Tuning a nanobody against a Roadblock/LC7 domain-containing protein

The starting design is a nanobody (VHH) set against a Roadblock/LC7 domain-containing protein, of which the sequence shown may be a single domain.

Target: MEDVLEKINQTPGVEASLIVGKDGLLITSLGDAEPDPDFLGAETAELLQAAEAGMQDKFEKGELGMMSLEAENGHIFLKSINEVTYLMVLTNTDVSLGMVRYTINNASKTLKEQL

Starting nanobody: EVQLVESGGGLVQAGESLRLSCAASGSILDASELGWYRQPPGKQREGVAAIFKNIGTGYAESVKGRFAISKANAKNTVYLQMNSLRPEDTAVYYCKVIRSGDTYWGQGTQVTVSS

This is the structural model for those sequences.
Amino acid sequence: MEDVLEKINQTPGVEASLIVGKDGLLITSLGDAEPDPDFLGAETAELLQAAEAGMQDKFEKGELGMMSLEAENGHIFLKSINEVTYLMVLTNTDVSLGMVRYTINNASKTLKEQL
Amino acid sequence: EVQLVESGGGLVQAGESLRLSCAASGSILDASELGWYRQPPGKQREGVAAIFKNIGTGYAESVKGRFAISKANAKNTVYLQMNSLRPEDTAVYYCKVIRSGDTYWGQGTQVTVSS
């Protein structure tokens, strides 16, 4: 599990990667971010779940693949691993979006196979 | 359908320990999440600790290092060992099980920590 996070963090521009329960409980993390654990887990889990429900039920686009938030100083990527956990990746602005998406999708697949 | 019954709550002094038990009426082996939540007086229910099948355990930052979640599959029971209790740990503690996309809750057990 930690070796998967290490591979994600080797991608240029990635600052941190985290495995979090959808209830907001931090399972493990790697990297330099020092986010508020209560905000990081609970609020992002709520955002992810709302996006999943919206895409499936309201927009009828099916299962959400990935949610990405782009801000002035970086990006946050969220992707479900299974029904109870998700992967969060924090990046600076210099990241290659295509490379990060590829890396996150591979990591999620590997984590899902370990389940 | 899984019925959950918590026990082990009570009134204790700050610094003391309690062990909560959650007996399940069915197998917990296939549960994707086994967890403990709490509702402090006048606040929303919040996650405390959880076991995520084949992934690991997660803890709220406020309890990390003091609380330990565990389980006994043969007894279909989930435990929460609570050490170094503080008055802010006062809450109704609920057991939660997620199995095949269904969420099950116990009725709760009161924990009161006096200074």
């Amino acid at each position: 599990m930690e070796d998967v996070l290490e591979k994600i963090n080797q991608t240029p521009g990635v600052e941190a990667s985290l495995i979090v329960g959808k209830d907001g409980l931090l399972i493990t993390s790697l990297g330099d971010a020092e986010p508020d654990p209560d905000f990081l887990g609970a609020e992002t889990a709520e955002l992810l779940q709302a996006a999943e429900a919206g895409m499936q039920d309201k927009f009828e686009k099916g299962e959400l693949g990935m949610m990405s938030l782009e801000a002035e100083n970086g990006h946050i990527f969220l992707k479900s691993i299974n029904e109870v956990t998700y992967l969060m990746v924090l990046t600076n602005t210099d990241v290659s979006l295509g490379m990060v998406r590829y890396t996150i999708n591979n990591a999620s697949k590997t984590l899902k196979e370990q389940l | 359908e899984v019925q959950l019954v918590e026990s082990g709550g009570g009134l204790v002094q700050a610094g003391e320990s309690l062990r909560l038990s959650c007996a399940a009426s069915g197998s917990i082996l296939d549960a994707s999440e086994l967890g403990w939540y709490r509702q402090p007086p006048g606040k929303q229910r919040e996650g405390v600790a959880a076991i995520f099948k084949n992934i690991g355990t997660g803890y709220a930052e406020s309890v990390k290092g003091r609380f330990a979640i565990s389980k006994a599959n043969a007894k279909n029971t989930v435990y929460l060992q609570m050490n170094s209790l503080r008055p802010e740990d006062t809450a109704v503690y609920y057991c939660k099980v997620i199995r095949s996309g269904d969420t099950y809750w116990g009725q709760g057990t009161q924990v009161t920590v006096s200074s």

Numbering runs sequentially along each chain rather than following an antibody scheme. Every structure, and every gain, loss or tie described here, is computed rather than measured.

In the nanobody's CDR2, Phe52 lies against target Gly21, Ile27, Val84 and Thr85, while Ile55 rests on target Met1, Ile27, Thr85 and Leu115, and Asn54 also meets Leu115. The target loop bearing Glu83 and Val84 is held by the nanobody's Ser32 and Glu33 from CDR1 and Ile98 and Gly101 from CDR3. Target Asp23 hydrogen-bonds to framework Tyr37 and lies near Glu33. Each trial modifies the running best, initially this design, and is compared with it.

Trial 1. What does T57Y do in CDR2? Prediction: The complex is about as stable as before, and the replacement is not kept. Threonine and tyrosine both only graze target Leu26 and Ile27, so the ring apparently finds little to grip.

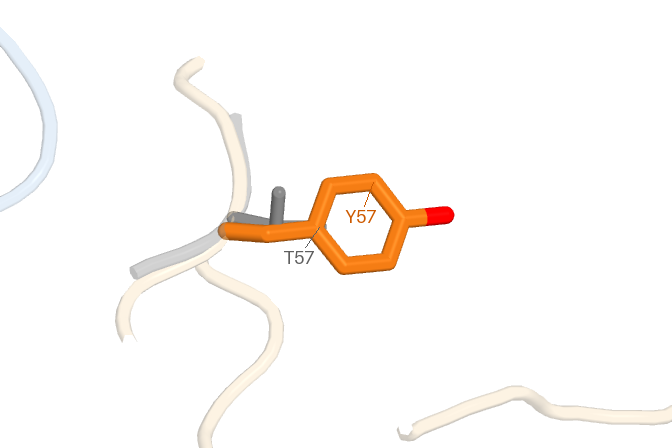
T57Y, with no target residue near enough to draw; close-ups show old side chains in gray, new ones in orange and target residues in blue. Dashes in these pictures mark polar contacts in a single prediction; only those that persist from model to model count as bonds in the text.

Trial 2. How does I55F, also in CDR2, fare? Prediction: It strongly destabilizes the complex. Isoleucine fits among target Met1, Ile27, Thr85 and Leu115, whereas the phenylalanine variant has no reliable pose. The rigid ring may be too bulky for this hydrophobic patch.

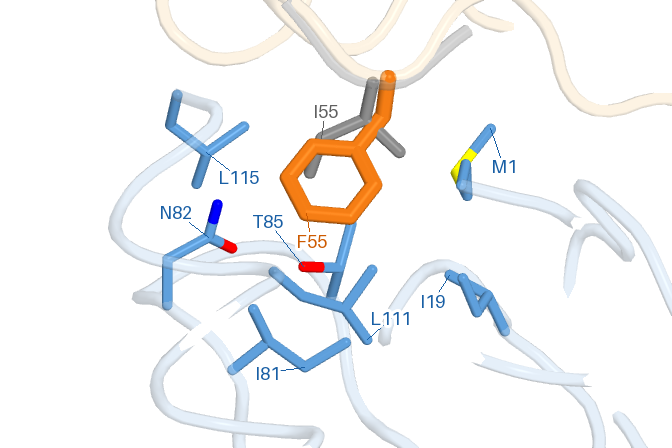
I55F with target Met1, Ile19, Ile81, Asn82, Thr85, Leu111 and Leu115.

Trial 3. What about I55G? Prediction: The complex is greatly destabilized, again without a dependable pose. Glycine has no side chain to cover the patch. With both larger and smaller residues losing, the site seems to need isoleucine's size and shape.

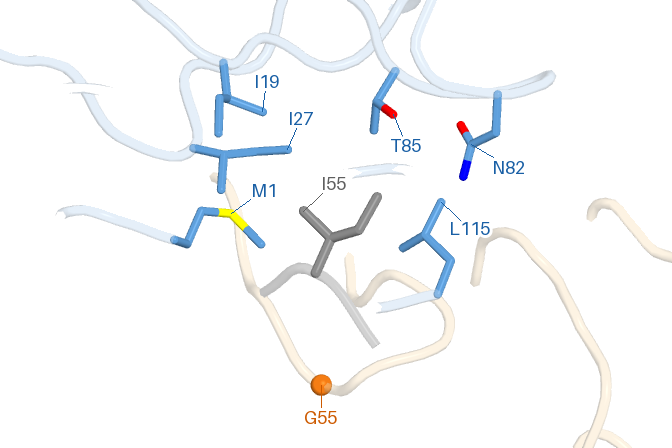
I55G, overlaid on the earlier pose, with target Met1, Ile19, Ile27, Asn82, Thr85 and Leu115.

Trial 4. What follows from E33L/I98V, in CDR1 and CDR3? Prediction: The pair stabilizes the complex and becomes the running best. Leu33 keeps glutamate's contact with target Val84 without placing a negative charge beside target Asp23. Val98 retains Val84 and adds target Glu83, although the nanobody's Ser32 loses Val84. Relief of repulsion is a plausible cause, but neither replacement is tested alone.

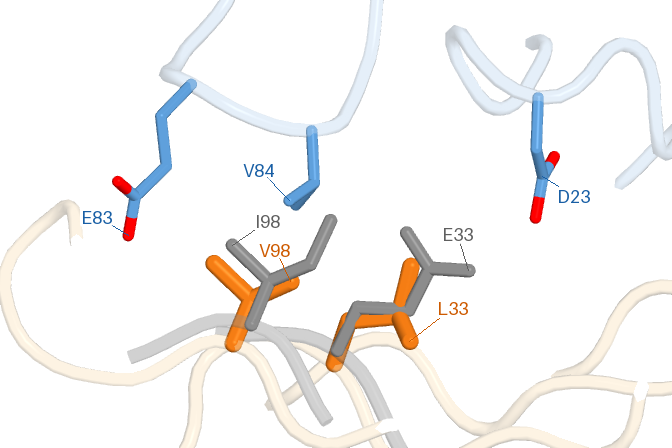
E33L/I98V with target Asp23, Glu83 and Val84.

Trial 5. How does L33F/Y59H, in CDR1 and CDR2, compare? Prediction: Stability falls sharply, and no trustworthy pose emerges. Leu33 sits against target Val84, where phenylalanine may be crowded, while Tyr59 only brushes target Leu25, Leu26 and Asp38. Either replacement could be responsible.

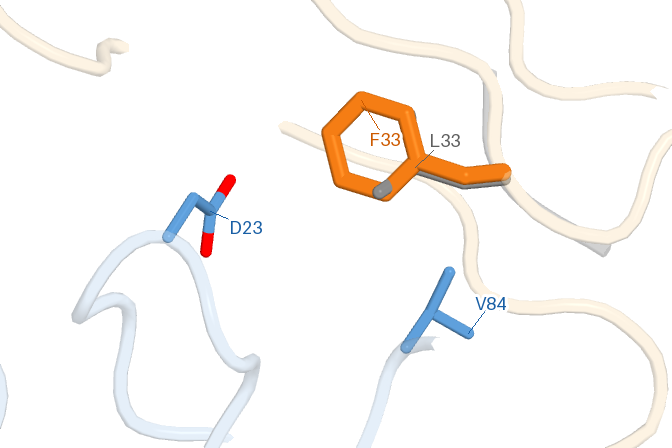
L33F with target Asp23 and Val84.

Trial 6. What happens with G56W/T57W in CDR2? Prediction: The complex is heavily destabilized. Unlike glycine, Trp56 reaches broadly across target Met1, Ile19, Ile27, Leu111 and Leu115, while Trp57 stays peripheral. However, the nanobody's Ile55 loses target Met1 and Ile27, and its Asn54 gives up Leu115, which its Lys53 picks up. The new bulk seems to displace a better fit.

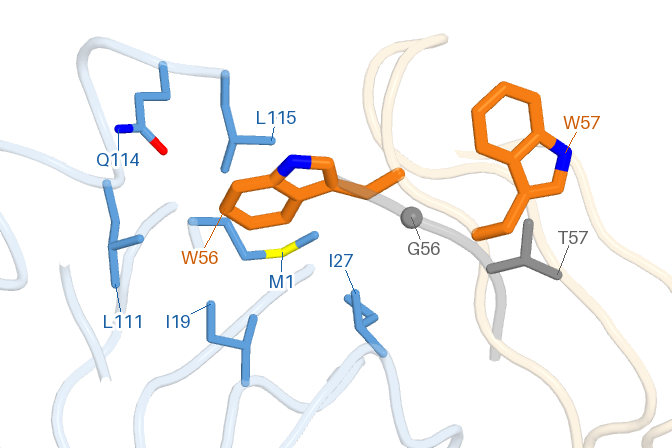
G56W/T57W with target Met1, Ile19, Ile27, Leu111, Gln114 and Leu115.

Trial 7. What is the effect of F52G/G101A, in CDR2 and CDR3? Prediction: They destabilize the complex severely, leaving its pose uncertain. Gly52 lacks the ring that covers target Gly21, Ile27, Val84 and Thr85, and Ala101 might disturb the backbone hydrogen bond to target Glu83. Their shares cannot be separated.

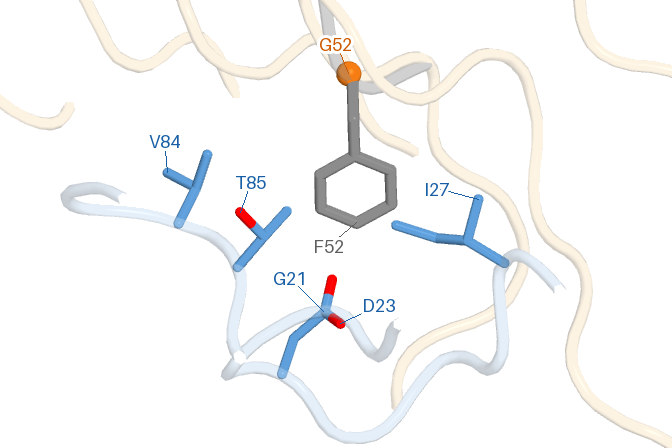
F52G, overlaid on the earlier pose, with target Gly21, Asp23, Ile27, Val84 and Thr85.

Trial 8. What does G58A change in CDR2? Prediction: It destabilizes the complex. Alanine presses on target Leu25 and Ile27, which glycine only skims, and the nanobody's Ser32 regains target Val84. Yet its Ile55 loses target Thr85, suggesting that even a methyl group shifts the loop.

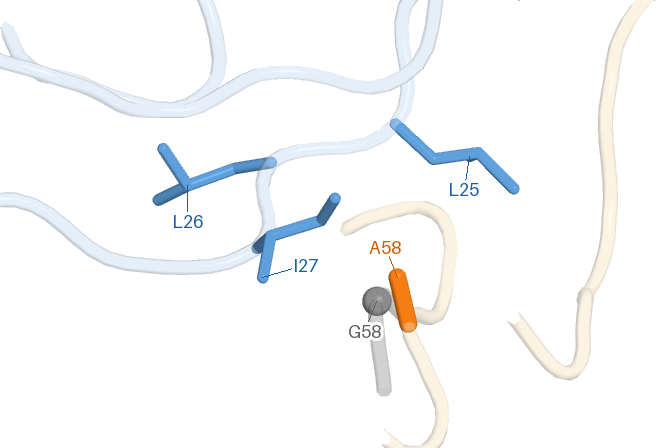
G58A with target Leu25, Leu26 and Ile27.

Trial 9. How does F52H/G101D fare? Prediction: There is a large loss of stability, and no reliable pose. Histidine is smaller and more polar than the phenylalanine lying on target Ile27 and Val84, and Asp101 could repel target Glu83. Either or both may matter.

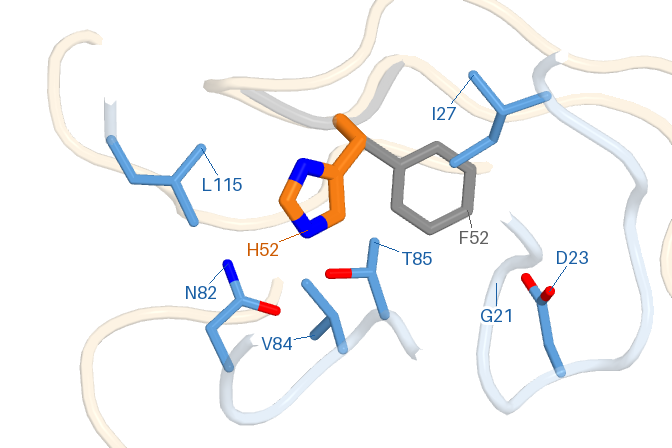
F52H, overlaid on the earlier pose, with target Gly21, Asp23, Ile27, Asn82, Val84, Thr85 and Leu115.

Trial 10. And F52Y? Prediction: It stabilizes the complex, and the running best now carries E33L/F52Y/I98V. Tyrosine preserves the ring's packing on target Gly21, Ile27, Val84 and Thr85 and adds a hydrogen bond to target Asp23. The hydroxyl probably helps by supplying a polar partner without sacrificing hydrophobic cover.

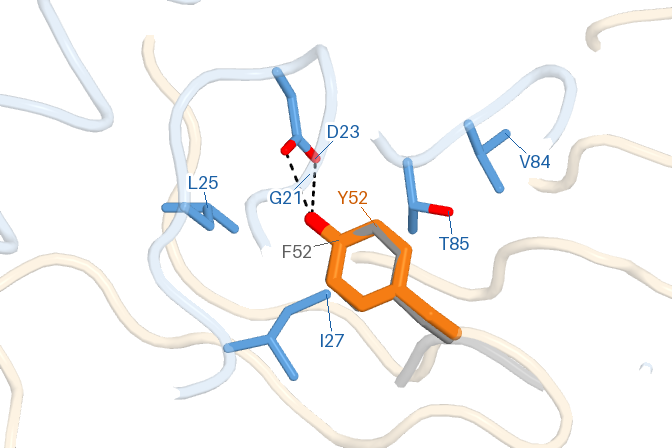
F52Y with target Gly21, Asp23, Leu25, Ile27, Val84 and Thr85.

Trial 11. What does G58A do alongside Tyr52? Prediction: The complex is again destabilized. Ala58 settles on target Ile27, and the nanobody's Ile55 once more parts from target Thr85.

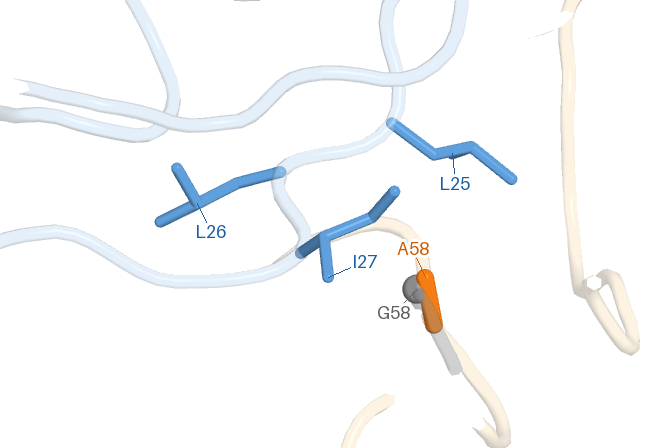
G58A with target Leu25, Leu26 and Ile27.

Trial 12. What comes of S32A/N54Y, in CDR1 and CDR2? Prediction: Together they destabilize the complex. Ala32 touches target Glu83 and Val84 but cannot make serine's hydrogen bond to Glu83. Tyr54 meets target Leu115, as asparagine does. The lost bond may contribute, though S32A is not isolated.

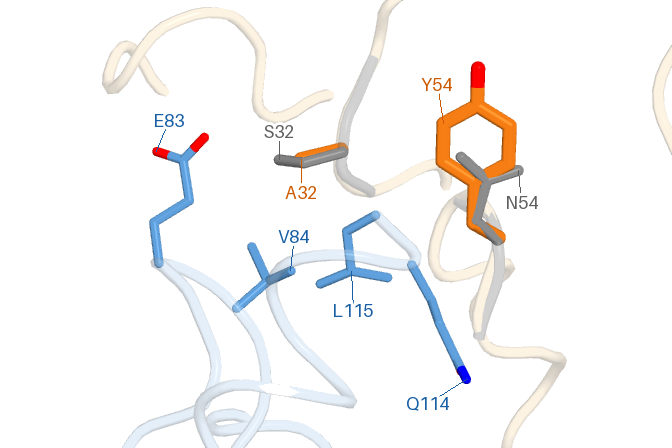
S32A/N54Y with target Glu83, Val84, Gln114 and Leu115.

Trial 13. How does G58A/S100D, in CDR2 and CDR3, perform? Prediction: Stability drops. Ala58 contacts target Ile27 and the nanobody's Ile55 loses target Thr85, as with G58A alone, which may account for the result. Asp100, like serine, scarcely reaches target Glu83. Framework Glu61 moves away from the like charge of target Asp36, without rescuing the design.

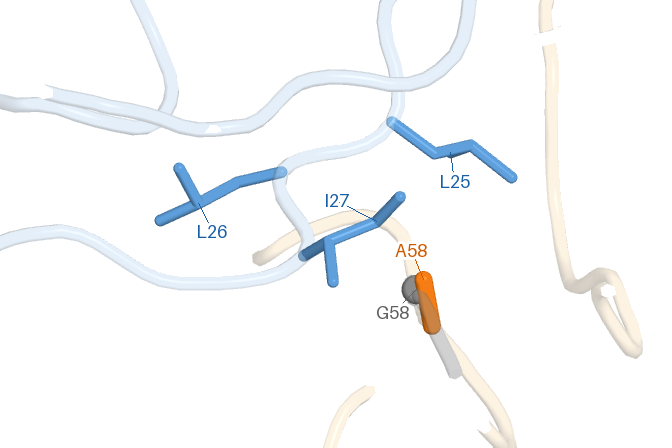
G58A with target Leu25, Leu26 and Ile27.

Trial 14. What about N54Y/G101Y? Prediction: The complex is strongly destabilized. Tyr54 still meets target Leu115, and Tyr101 keeps the backbone hydrogen bond to target Glu83 while adding packing there. These contacts do not explain the loss.

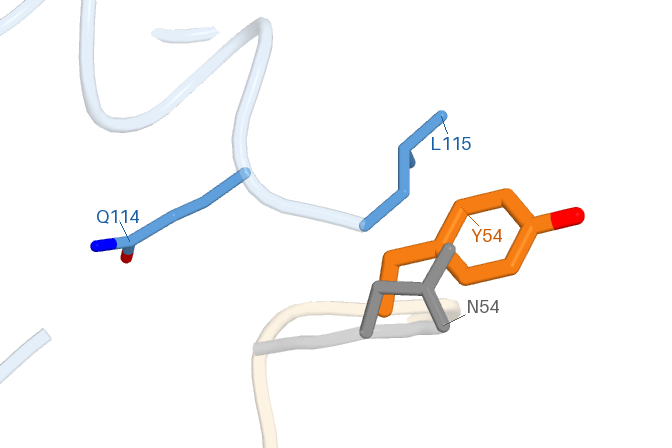
N54Y with target Gln114 and Leu115.

Trial 15. What does N54Y do alone? Prediction: It greatly destabilizes the complex, so it could suffice to explain the previous trial. Its contact with target Leu115 persists, leaving the cause unclear, as is the reason for the milder loss when S32A accompanies it.

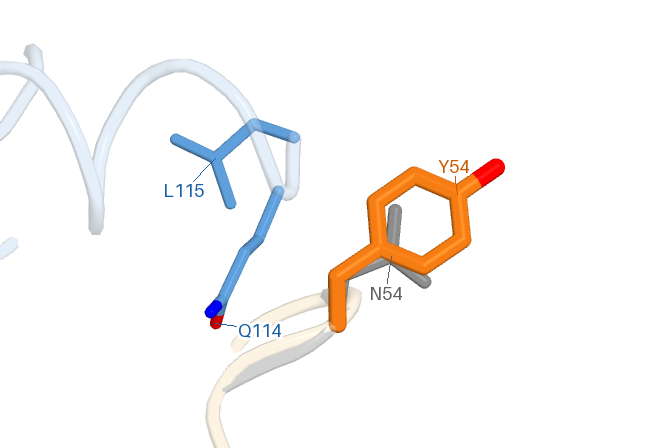
N54Y with target Gln114 and Leu115.

Trial 16. How do G58A/G101Y combine? Prediction: Destabilization is large. Ala58 again rests on target Ile27 as the nanobody's Ile55 loses target Thr85, and Tyr101 both bonds to and lies against target Glu83. The loss exceeds that of G58A alone, for reasons the contacts do not reveal.

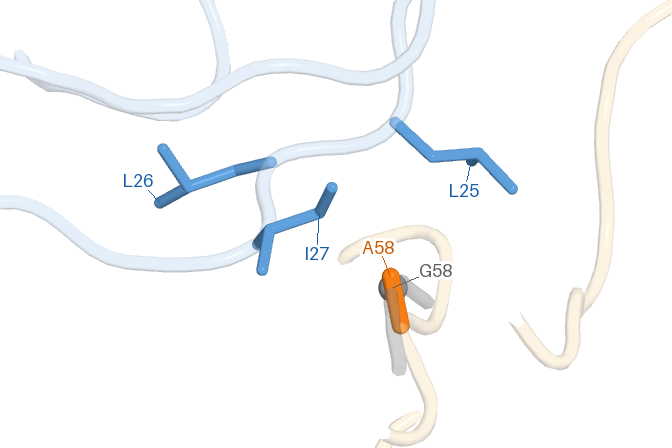
G58A with target Leu25, Leu26 and Ile27.

Trial 17. What does S32W/L33H do in CDR1? Prediction: It sharply destabilizes the complex, and the pose cannot be trusted. Tryptophan replaces the small hydrogen-bond partner of target Glu83, and polar histidine replaces the leucine on target Val84. Two rings may overcrowd this loop.

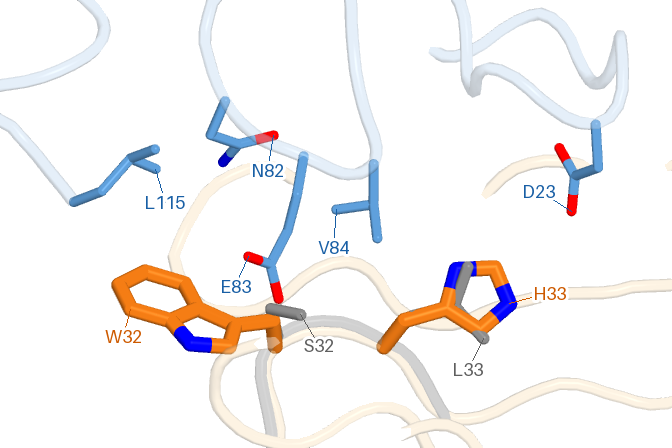
S32W/L33H with target Asp23, Asn82, Glu83, Val84 and Leu115.

Trial 18. What is the effect of S100D/G101Y in CDR3? Prediction: Stability is essentially unchanged, and the running best stands. Asp100 remains at the fringe of target Glu83, while Tyr101 keeps the backbone bond and adds packing. Tyrosine can thus be tolerated here, perhaps because this bond needs no particular side chain.

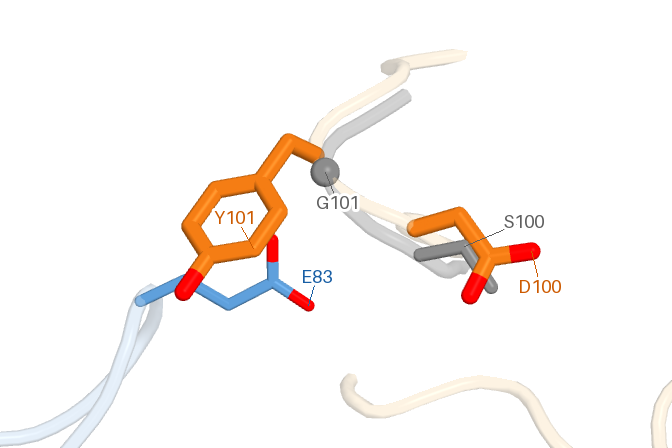
S100D/G101Y with target Glu83.

Trial 19. How does G58F fare? Prediction: The complex is severely destabilized. Phe58 lies on target Ile27, but the nanobody's Ile55 loses target Met1 and Ile27, and its Asn54 loses target Leu115. As with alanine, a side chain here seems to push CDR2 out of place.

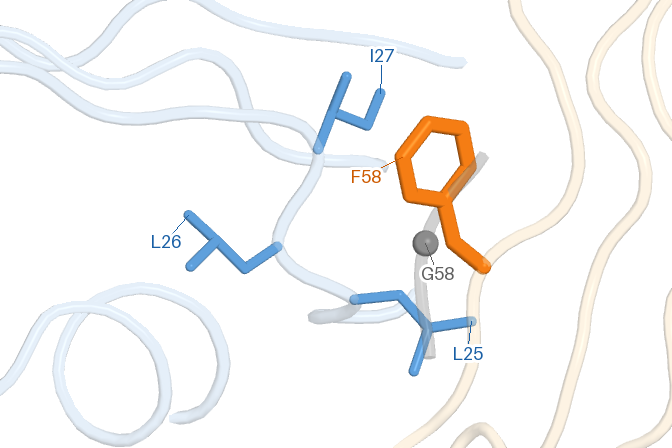
G58F with target Leu25, Leu26 and Ile27.

The best design overall is E33L/F52Y/I98V from trial 10. It has a confidently modelled interface and is predicted to form a far more stable complex than the starting design.

Final nanobody: EVQLVESGGGLVQAGESLRLSCAASGSILDASLLGWYRQPPGKQREGVAAIYKNIGTGYAESVKGRFAISKANAKNTVYLQMNSLRPEDTAVYYCKVVRSGDTYWGQGTQVTVSS

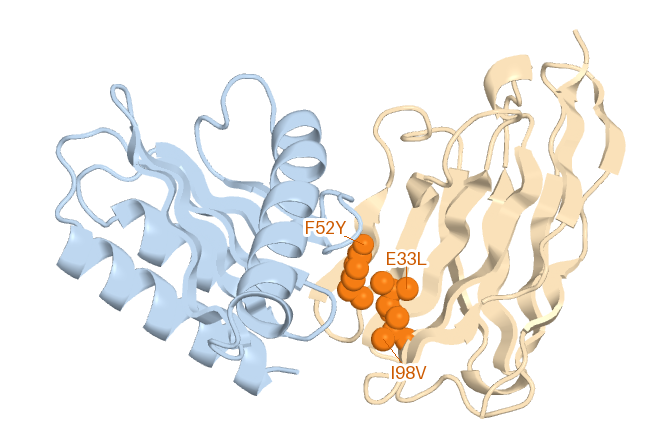
The final complex, with the target pale blue, the nanobody pale orange and side chains that differ from the start as orange spheres.

What does this target want from a binder? The predictions favor a snug CDR2 over the hydrophobic surface around target Ile27 and Thr85, with isoleucine at nanobody position 55 and tyrosine at 52, whose hydroxyl joins Tyr37 in bonding to target Asp23. They favor modest aliphatic side chains against target Val84, Leu33 and Val98 as a pair, with Ser32 and the backbone of residue 101 bonding to target Glu83. At the edge, nanobody Lys64 forms a salt bridge with target Asp38, and Glu61 lies near the like charges of target Asp36 and Asp38, though neither position is tested.

The predictions argue against resizing nanobody Ile55, giving Gly58 a side chain or putting tyrosine at 54. Less certainly, because those replacements come in pairs, they discourage rings at 32, 33 and 56 and an acidic residue beside target Asp23. Extra contacts are not worth having when they unseat Ile55.